# A nanobody against an ASCH domain-containing protein

An isoleucine on a loop of the target, an ASCH domain-containing protein from Bacillota, marked the centre of this site, with aromatic residues and glutamates spread around it. The binder was a 118-residue nanobody. All structures and outcomes here were predicted by computation, and none was tested in an experiment.

Target sequence: MKKTEHNSVGIMWKNYLETIGESISNTKKEYVSWHFEITEGAANKLAKLVLEGKKKATASSLWVYEYEGEPIPNEGDYSIITDWDGVAVCIIQTKRVEIIPFNLITGEHARKEGEGDLSLEYWRKVHEEFFTEECNTIDKEFTEGMPVIFEEFEVVYI

Starting nanobody: EVQLVESGGGLVQPGGSLTLSCAASGSKIVGRPAAWYRQAPGKKRELVAGILHGGILEYADSVKGRFTISRDNAKNSVYLQMNSLRAEDTAVYYCAVGGRLHDGDIHWGQGTLVTVSS

A model of the two together, with the target as the first chain:
């Protein structure tokens, strides 16, 4: 059975559209809604970091998008971040998408992602481990040159 | 897409032990967050143990020191070692694995029943 979207998500979307002079019936804009992680504590913690502006970016593997056959994030895309219960927390809009070799990720990128101690060293340790494991699931090997999708976003509605 | 099958449930006396297994197929689960949840009759589904991104382990207070979550990447499986079982541990236990693109697109197994009774 497909998970039913919490009512607050549609309400937040409608309210956001009204602030920019649009309505559900005439908008061409679309959104996806989702939460982080698979436990309540982790999901709510990360959603709060986004809401507070401390987490402004996320990194993912271009190879995984290609493996899944999914389009990569695009500038202008909307996401509604929810808490663990699916309750809408905020709307974010993708502002910039860069495809960057892993070894060229900078301290500024790491700080924008907003996790851990915000250092590049922490970022590299965590993401090398993550990407190494993920690459194995698609018959790839981690390399310093692997293409990272760095997606930067802003909160546009609370 | 991943399919999850739990096994290892059964009837056990208080103080006993069981090992639950969650075998994944259709996709590798290494690197994805994984967890065990349980649901007793009349209660909501609750977290038992999880392996989050970065290898961070999370346990419900009620099972700390008694249960251990682990993963065997070669077997594409997640395990729950349950020791010192109590009557209140009686529940259907579910395996959960996060979605590849969005963690919150959780994949669930069908569940395995654990009954702790004398």

Numbering runs sequentially along each chain, without an antibody scheme. At the start, the target's isoleucine, Ile38, lay among binder Pro33, Ala35, Tyr37 and Ile106. Each step made one substitution in the parent sequence, meaning the best design up to that point.

## CDR1 and CDR2 around the Ile38 loop

The first step changed binder leucine 52 to tyrosine, and against the parent sequence its predicted binding was far inferior. In CDR2, the leucine had rested against target Glu37 and Thr39. With tyrosine, no reliable complex emerged, perhaps because the ring was too large to lie so close to the loop.

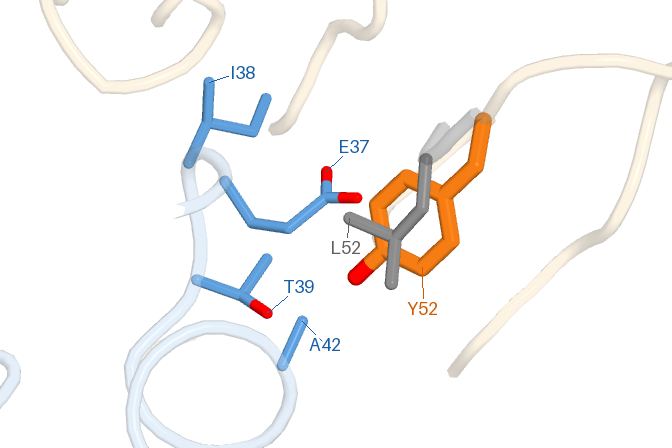
Leucine 52 to tyrosine near target Glu37 and Thr39, with the old side chain gray, the new one orange and target residues blue. These views use one predicted model apiece and draw its polar contacts as dashes; the description keeps to bonds found in a majority of the models.

With alanine 35 changed to tryptophan in CDR1, the modelled interaction lost a great deal of strength. The alanine's methyl group had met target Ile38 directly, and the variant could not be placed with confidence. There was probably no room for an indole.

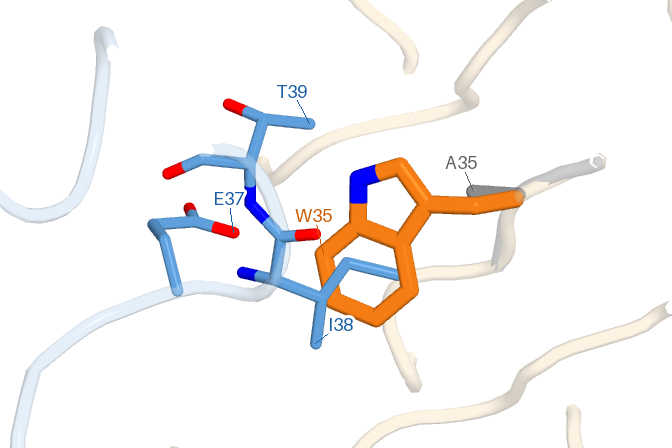
Alanine 35 to tryptophan, laid onto the parent's pose beside target Glu37, Ile38 and Thr39.

For the binder carrying glycine 54 to phenylalanine, predicted association was strongly favored over the parent sequence. This CDR2 glycine had made no lasting contact, whereas the ring reached Val126, His127 and Phe130 on a target helix, presumably burying a largely nonpolar patch. CDR1 also gained contacts, including Lys28 with target Tyr67. The variant became the parent sequence.

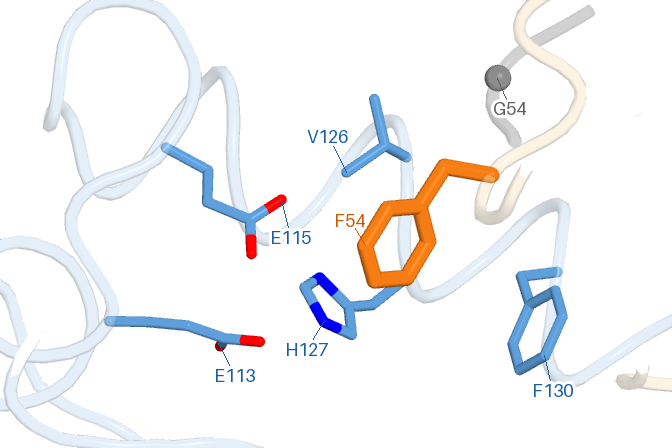
Glycine 54 to phenylalanine, with target Val126, His127 and Phe130.

When alanine 34 to phenylalanine was put into CDR1, predicted affinity held. Either side chain only grazed target Ile38, so the extra bulk apparently found little to do. A salt bridge appeared between binder Arg71 and target Glu133, but the substitution was not kept.

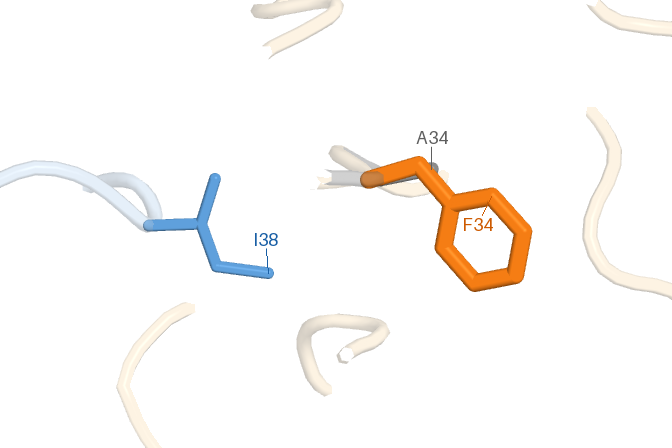
Alanine 34 to phenylalanine, with target Ile38.

## The acidic rim and the centre of the site

Once arginine 100 to asparagine was introduced in CDR3, the nanobody became a weaker binder in the prediction. Arginine had leaned on target Val64 and formed a salt bridge with Glu68. Asparagine still touched Glu68, but a short, neutral amide probably suited this acidic rim less well.

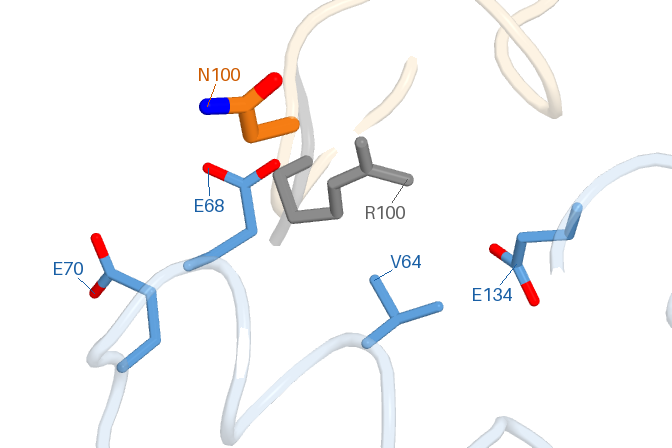
Arginine 100 to asparagine, with target Val64, Glu68, Glu70 and Glu134.

Set against the parent sequence, the alanine 35 to isoleucine variant was far inferior in computed binding. Contact with target Ile38 survived, but the nanobody shifted and CDR1 lost its contacts with target Tyr67, Glu68 and Glu134. The branched side chain seemed to act as a wedge, however well its hydrophobicity matched.

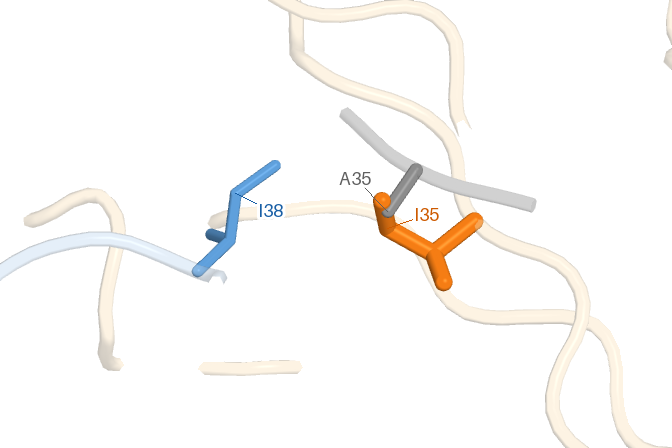
Alanine 35 to isoleucine, with target Ile38.

Changing histidine 53 to arginine in CDR2 strengthened the predicted interaction. The backbone hydrogen bond to target Glu37 remained, while the longer side chain lay against target Phe130 and hydrogen-bonded to the backbone of Ala59. Its reach may have helped, although contacts also rearranged elsewhere, with binder Lys28 engaging target Glu68 and binder Arg100 releasing it. Arg53 was carried forward.

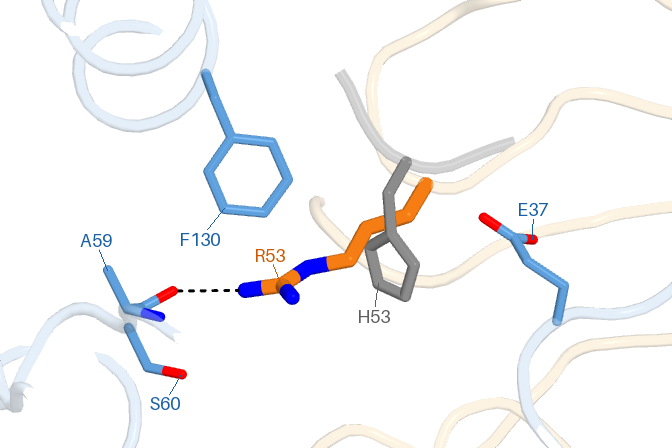
Histidine 53 to arginine, with target Glu37, Ala59, Ser60 and Phe130.

For the binder with alanine 35 changed to methionine, modelled association was heavily disfavored. Where alanine had fitted against target Ile38, methionine gave no dependable arrangement of the complex. Even a flexible chain appeared too large, pointing to volume as the problem it shared with tryptophan and isoleucine.

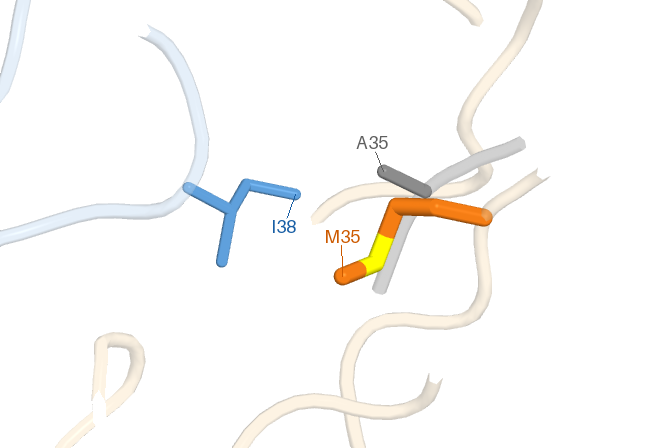
Alanine 35 to methionine, with target Ile38.

When arginine 100 to leucine went into the binder, predicted affinity fell. In this parent, arginine bridged to target Glu70 and Glu134 and lay along Val64 and Tyr65. Leucine touched only target Glu68, suggesting that a hydrocarbon could not stand in for the long, charged side chain.

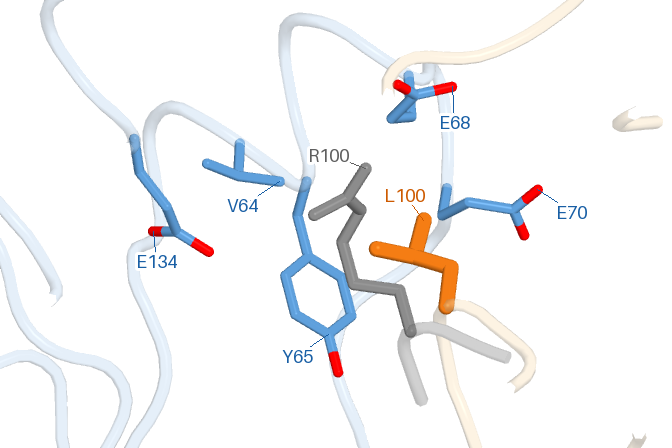
Arginine 100 to leucine, with target Val64, Tyr65, Glu68, Glu70 and Glu134.

Once glycine 98 to arginine was introduced in CDR3, the nanobody was predicted to bind more tightly. Glycine had scarcely reached target Ile38. Arginine stretched along target Phe36, Glu37 and Ile38 and hydrogen-bonded to the backbone of His35 and Glu37. A guanidinium is a good donor to exposed carbonyls, which plausibly explained the gain. This variant became the parent sequence.

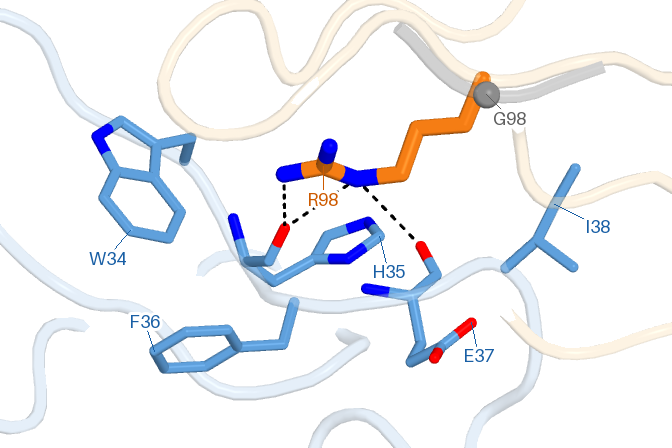
Glycine 98 to arginine, with target His35, Phe36, Glu37 and Ile38.

## Beside the Phe130 helix

The glycine 31 to alanine variant was inferior to the parent sequence in predicted binding. This CDR1 glycine had only brushed target Phe130 and Glu134. The added methyl made fuller contact with both, but binder Lys28 lost target Tyr67 and Glu68, as though making room had displaced the loop.

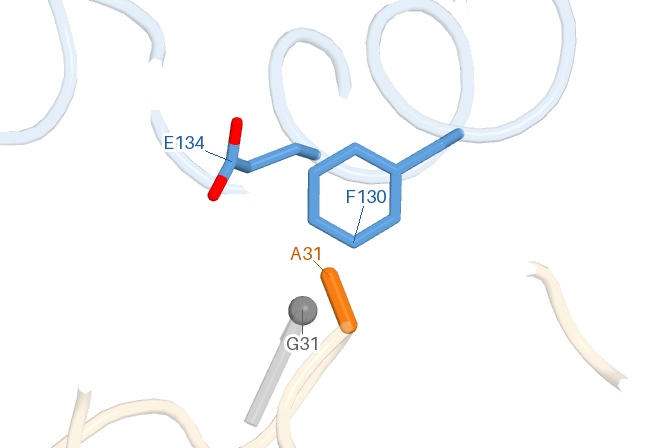
Glycine 31 to alanine, with target Phe130 and Glu134.

With binder arginine 53 changed to leucine, the modelled interaction kept its strength. Leucine gave up the hydrogen bonds to target Thr58, Ala59 and Ser60, but preserved the backbone bond to Glu37 and the contact with Phe130. Arginine's earlier advantage may therefore have owed more to covering Phe130 than to its polar tip. The parent sequence retained Arg53.

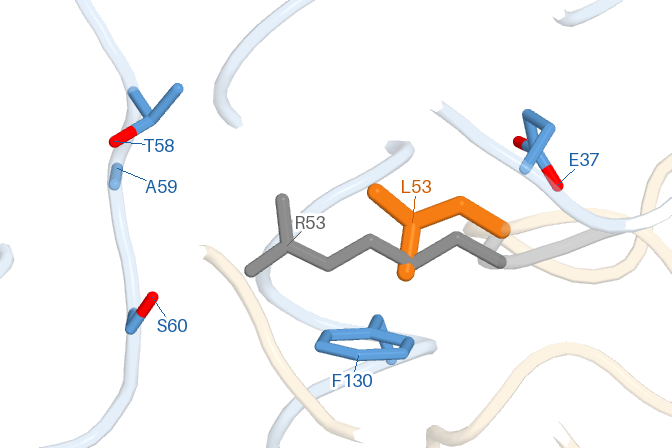
Arginine 53 to leucine, with target Glu37, Thr58, Ala59, Ser60 and Phe130.

## CDR3 and CDR1, from the tryptophans to the rim

For the binder carrying isoleucine 106 to leucine in CDR3, predicted association was strongly disfavored. Both isomers touched target Ile38 and Trp84, so the local contacts did not explain the size of the loss. Binder Lys28 came away from target Tyr67 and Glu68, hinting that the altered branching was felt further off.

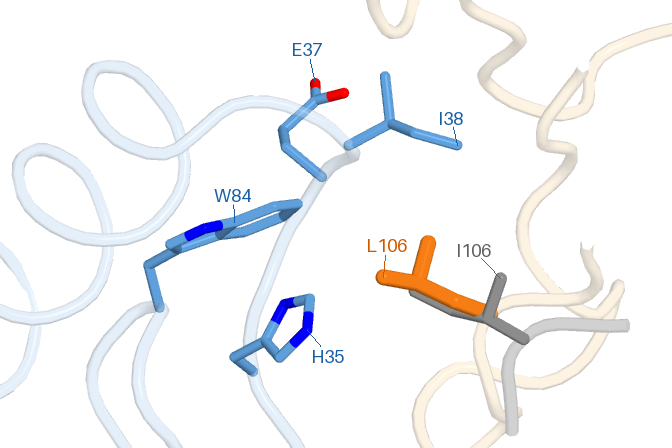
Isoleucine 106 to leucine, with target Ile38 and Trp84.

When arginine 100 to proline was put into the binder, computed affinity dropped. The salt bridge to target Glu70 gave way to simple contact with Glu68. Besides removing the charge, proline may have constrained the CDR3 backbone.

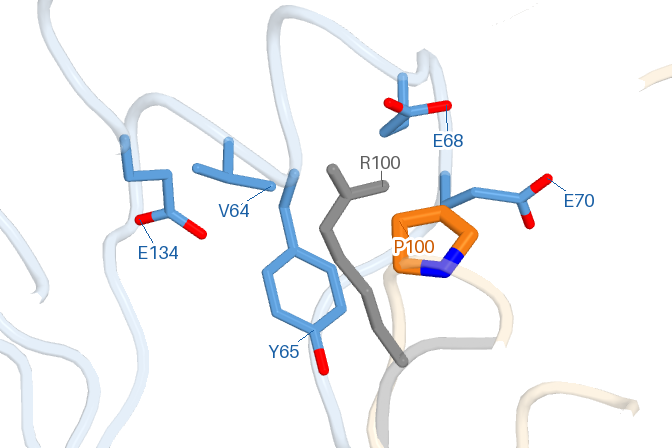
Arginine 100 to proline, with target Glu68 and Glu70.

Once serine 27 to lysine was introduced in CDR1, the nanobody was predicted to be neither a tighter nor a weaker binder. Serine had hardly touched target Glu68, and lysine formed a salt bridge with Glu70. Binder Arg100 lost its own bridge to that glutamate, however, so one pairing seemed merely to replace another. Ser27 stayed.

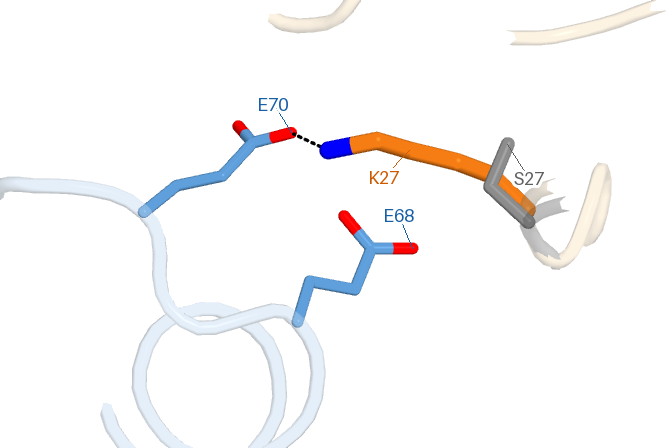
Serine 27 to lysine, with target Glu68 and Glu70.

Compared with the parent sequence, the histidine 102 to threonine variant showed inferior predicted binding. The CDR3 histidine had nestled against target Trp34 and Pro73 and hydrogen-bonded to Glu151. Threonine bonded to target Glu70 instead, apparently a poor exchange for a ring that supplied both a flat surface and a polar edge.

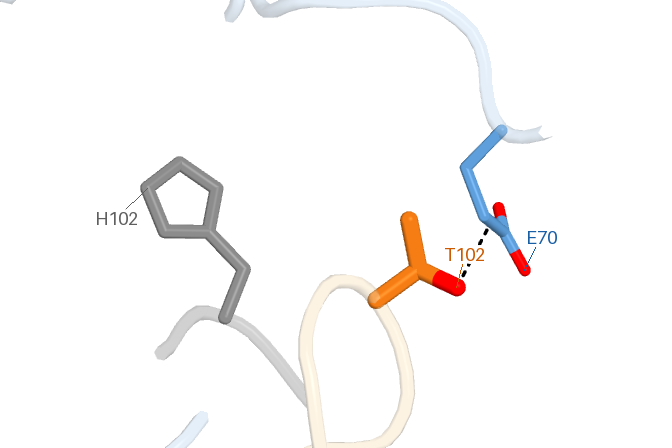
Histidine 102 to threonine beside target Glu70, with the old binder laid onto the new pose.

With binder arginine 100 changed to lysine, the modelled interaction lost strength. Lysine kept the charge but paired with target Glu68 in place of Glu70, while binder Lys28 lost its hold on Glu68. Taken with asparagine, leucine and proline, this suggested that arginine's reach and broad guanidinium mattered beyond charge alone.

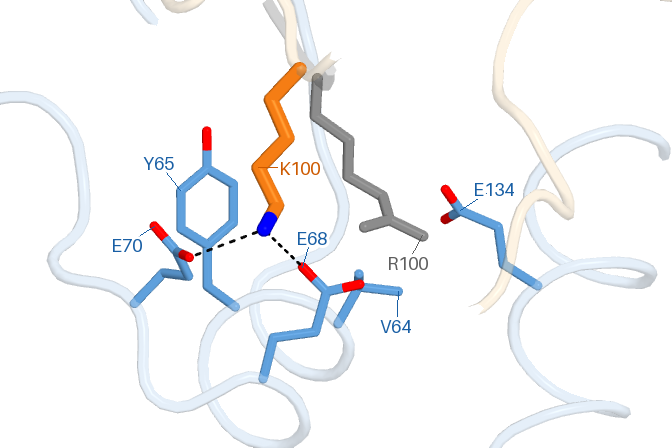
Arginine 100 to lysine, with target Glu68 and Glu70.

## The whole interface

The best design combined glycine 54 to phenylalanine, histidine 53 to arginine and glycine 98 to arginine. It was predicted to bind far better than the starting nanobody, through a confidently modelled interface.

Final nanobody: EVQLVESGGGLVQPGGSLTLSCAASGSKIVGRPAAWYRQAPGKKRELVAGILRFGILEYADSVKGRFTISRDNAKNSVYLQMNSLRAEDTAVYYCAVRGRLHDGDIHWGQGTLVTVSS

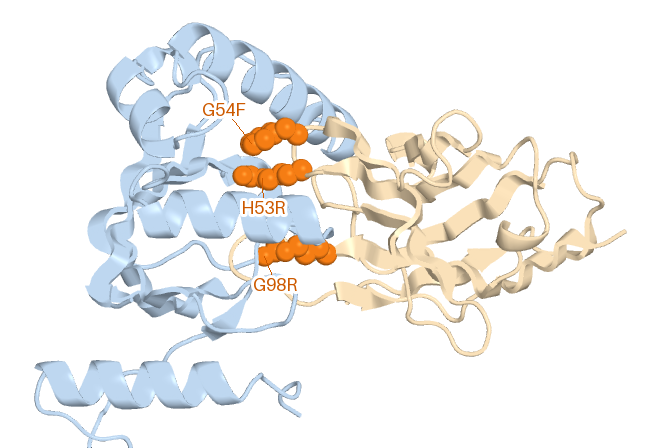
The final complex, with the target pale blue, the binder pale orange and the side chains that differ from the start as orange spheres.

The predictions favored a close fit around target Ile38, with a small alanine at binder position 35 and isoleucine at 106. Around that core, they rewarded side chains that reached unused target surface: an aromatic ring at binder position 54 for the Val126, His127 and Phe130 patch, and arginine at 98 for the backbone of the central loop. Binder position 53 did equally well with arginine or leucine against target Phe130, while CDR3 fared best with Arg100 facing the target's glutamates and His102 beside target Trp34.

In the binder, the predictions argued against added bulk at 31 and 35, tyrosine at 52, and even the conservative exchanges at 100 and 106. A new contact or salt bridge was not enough to raise predicted affinity, and had to be weighed against what the rest of the interface gave up.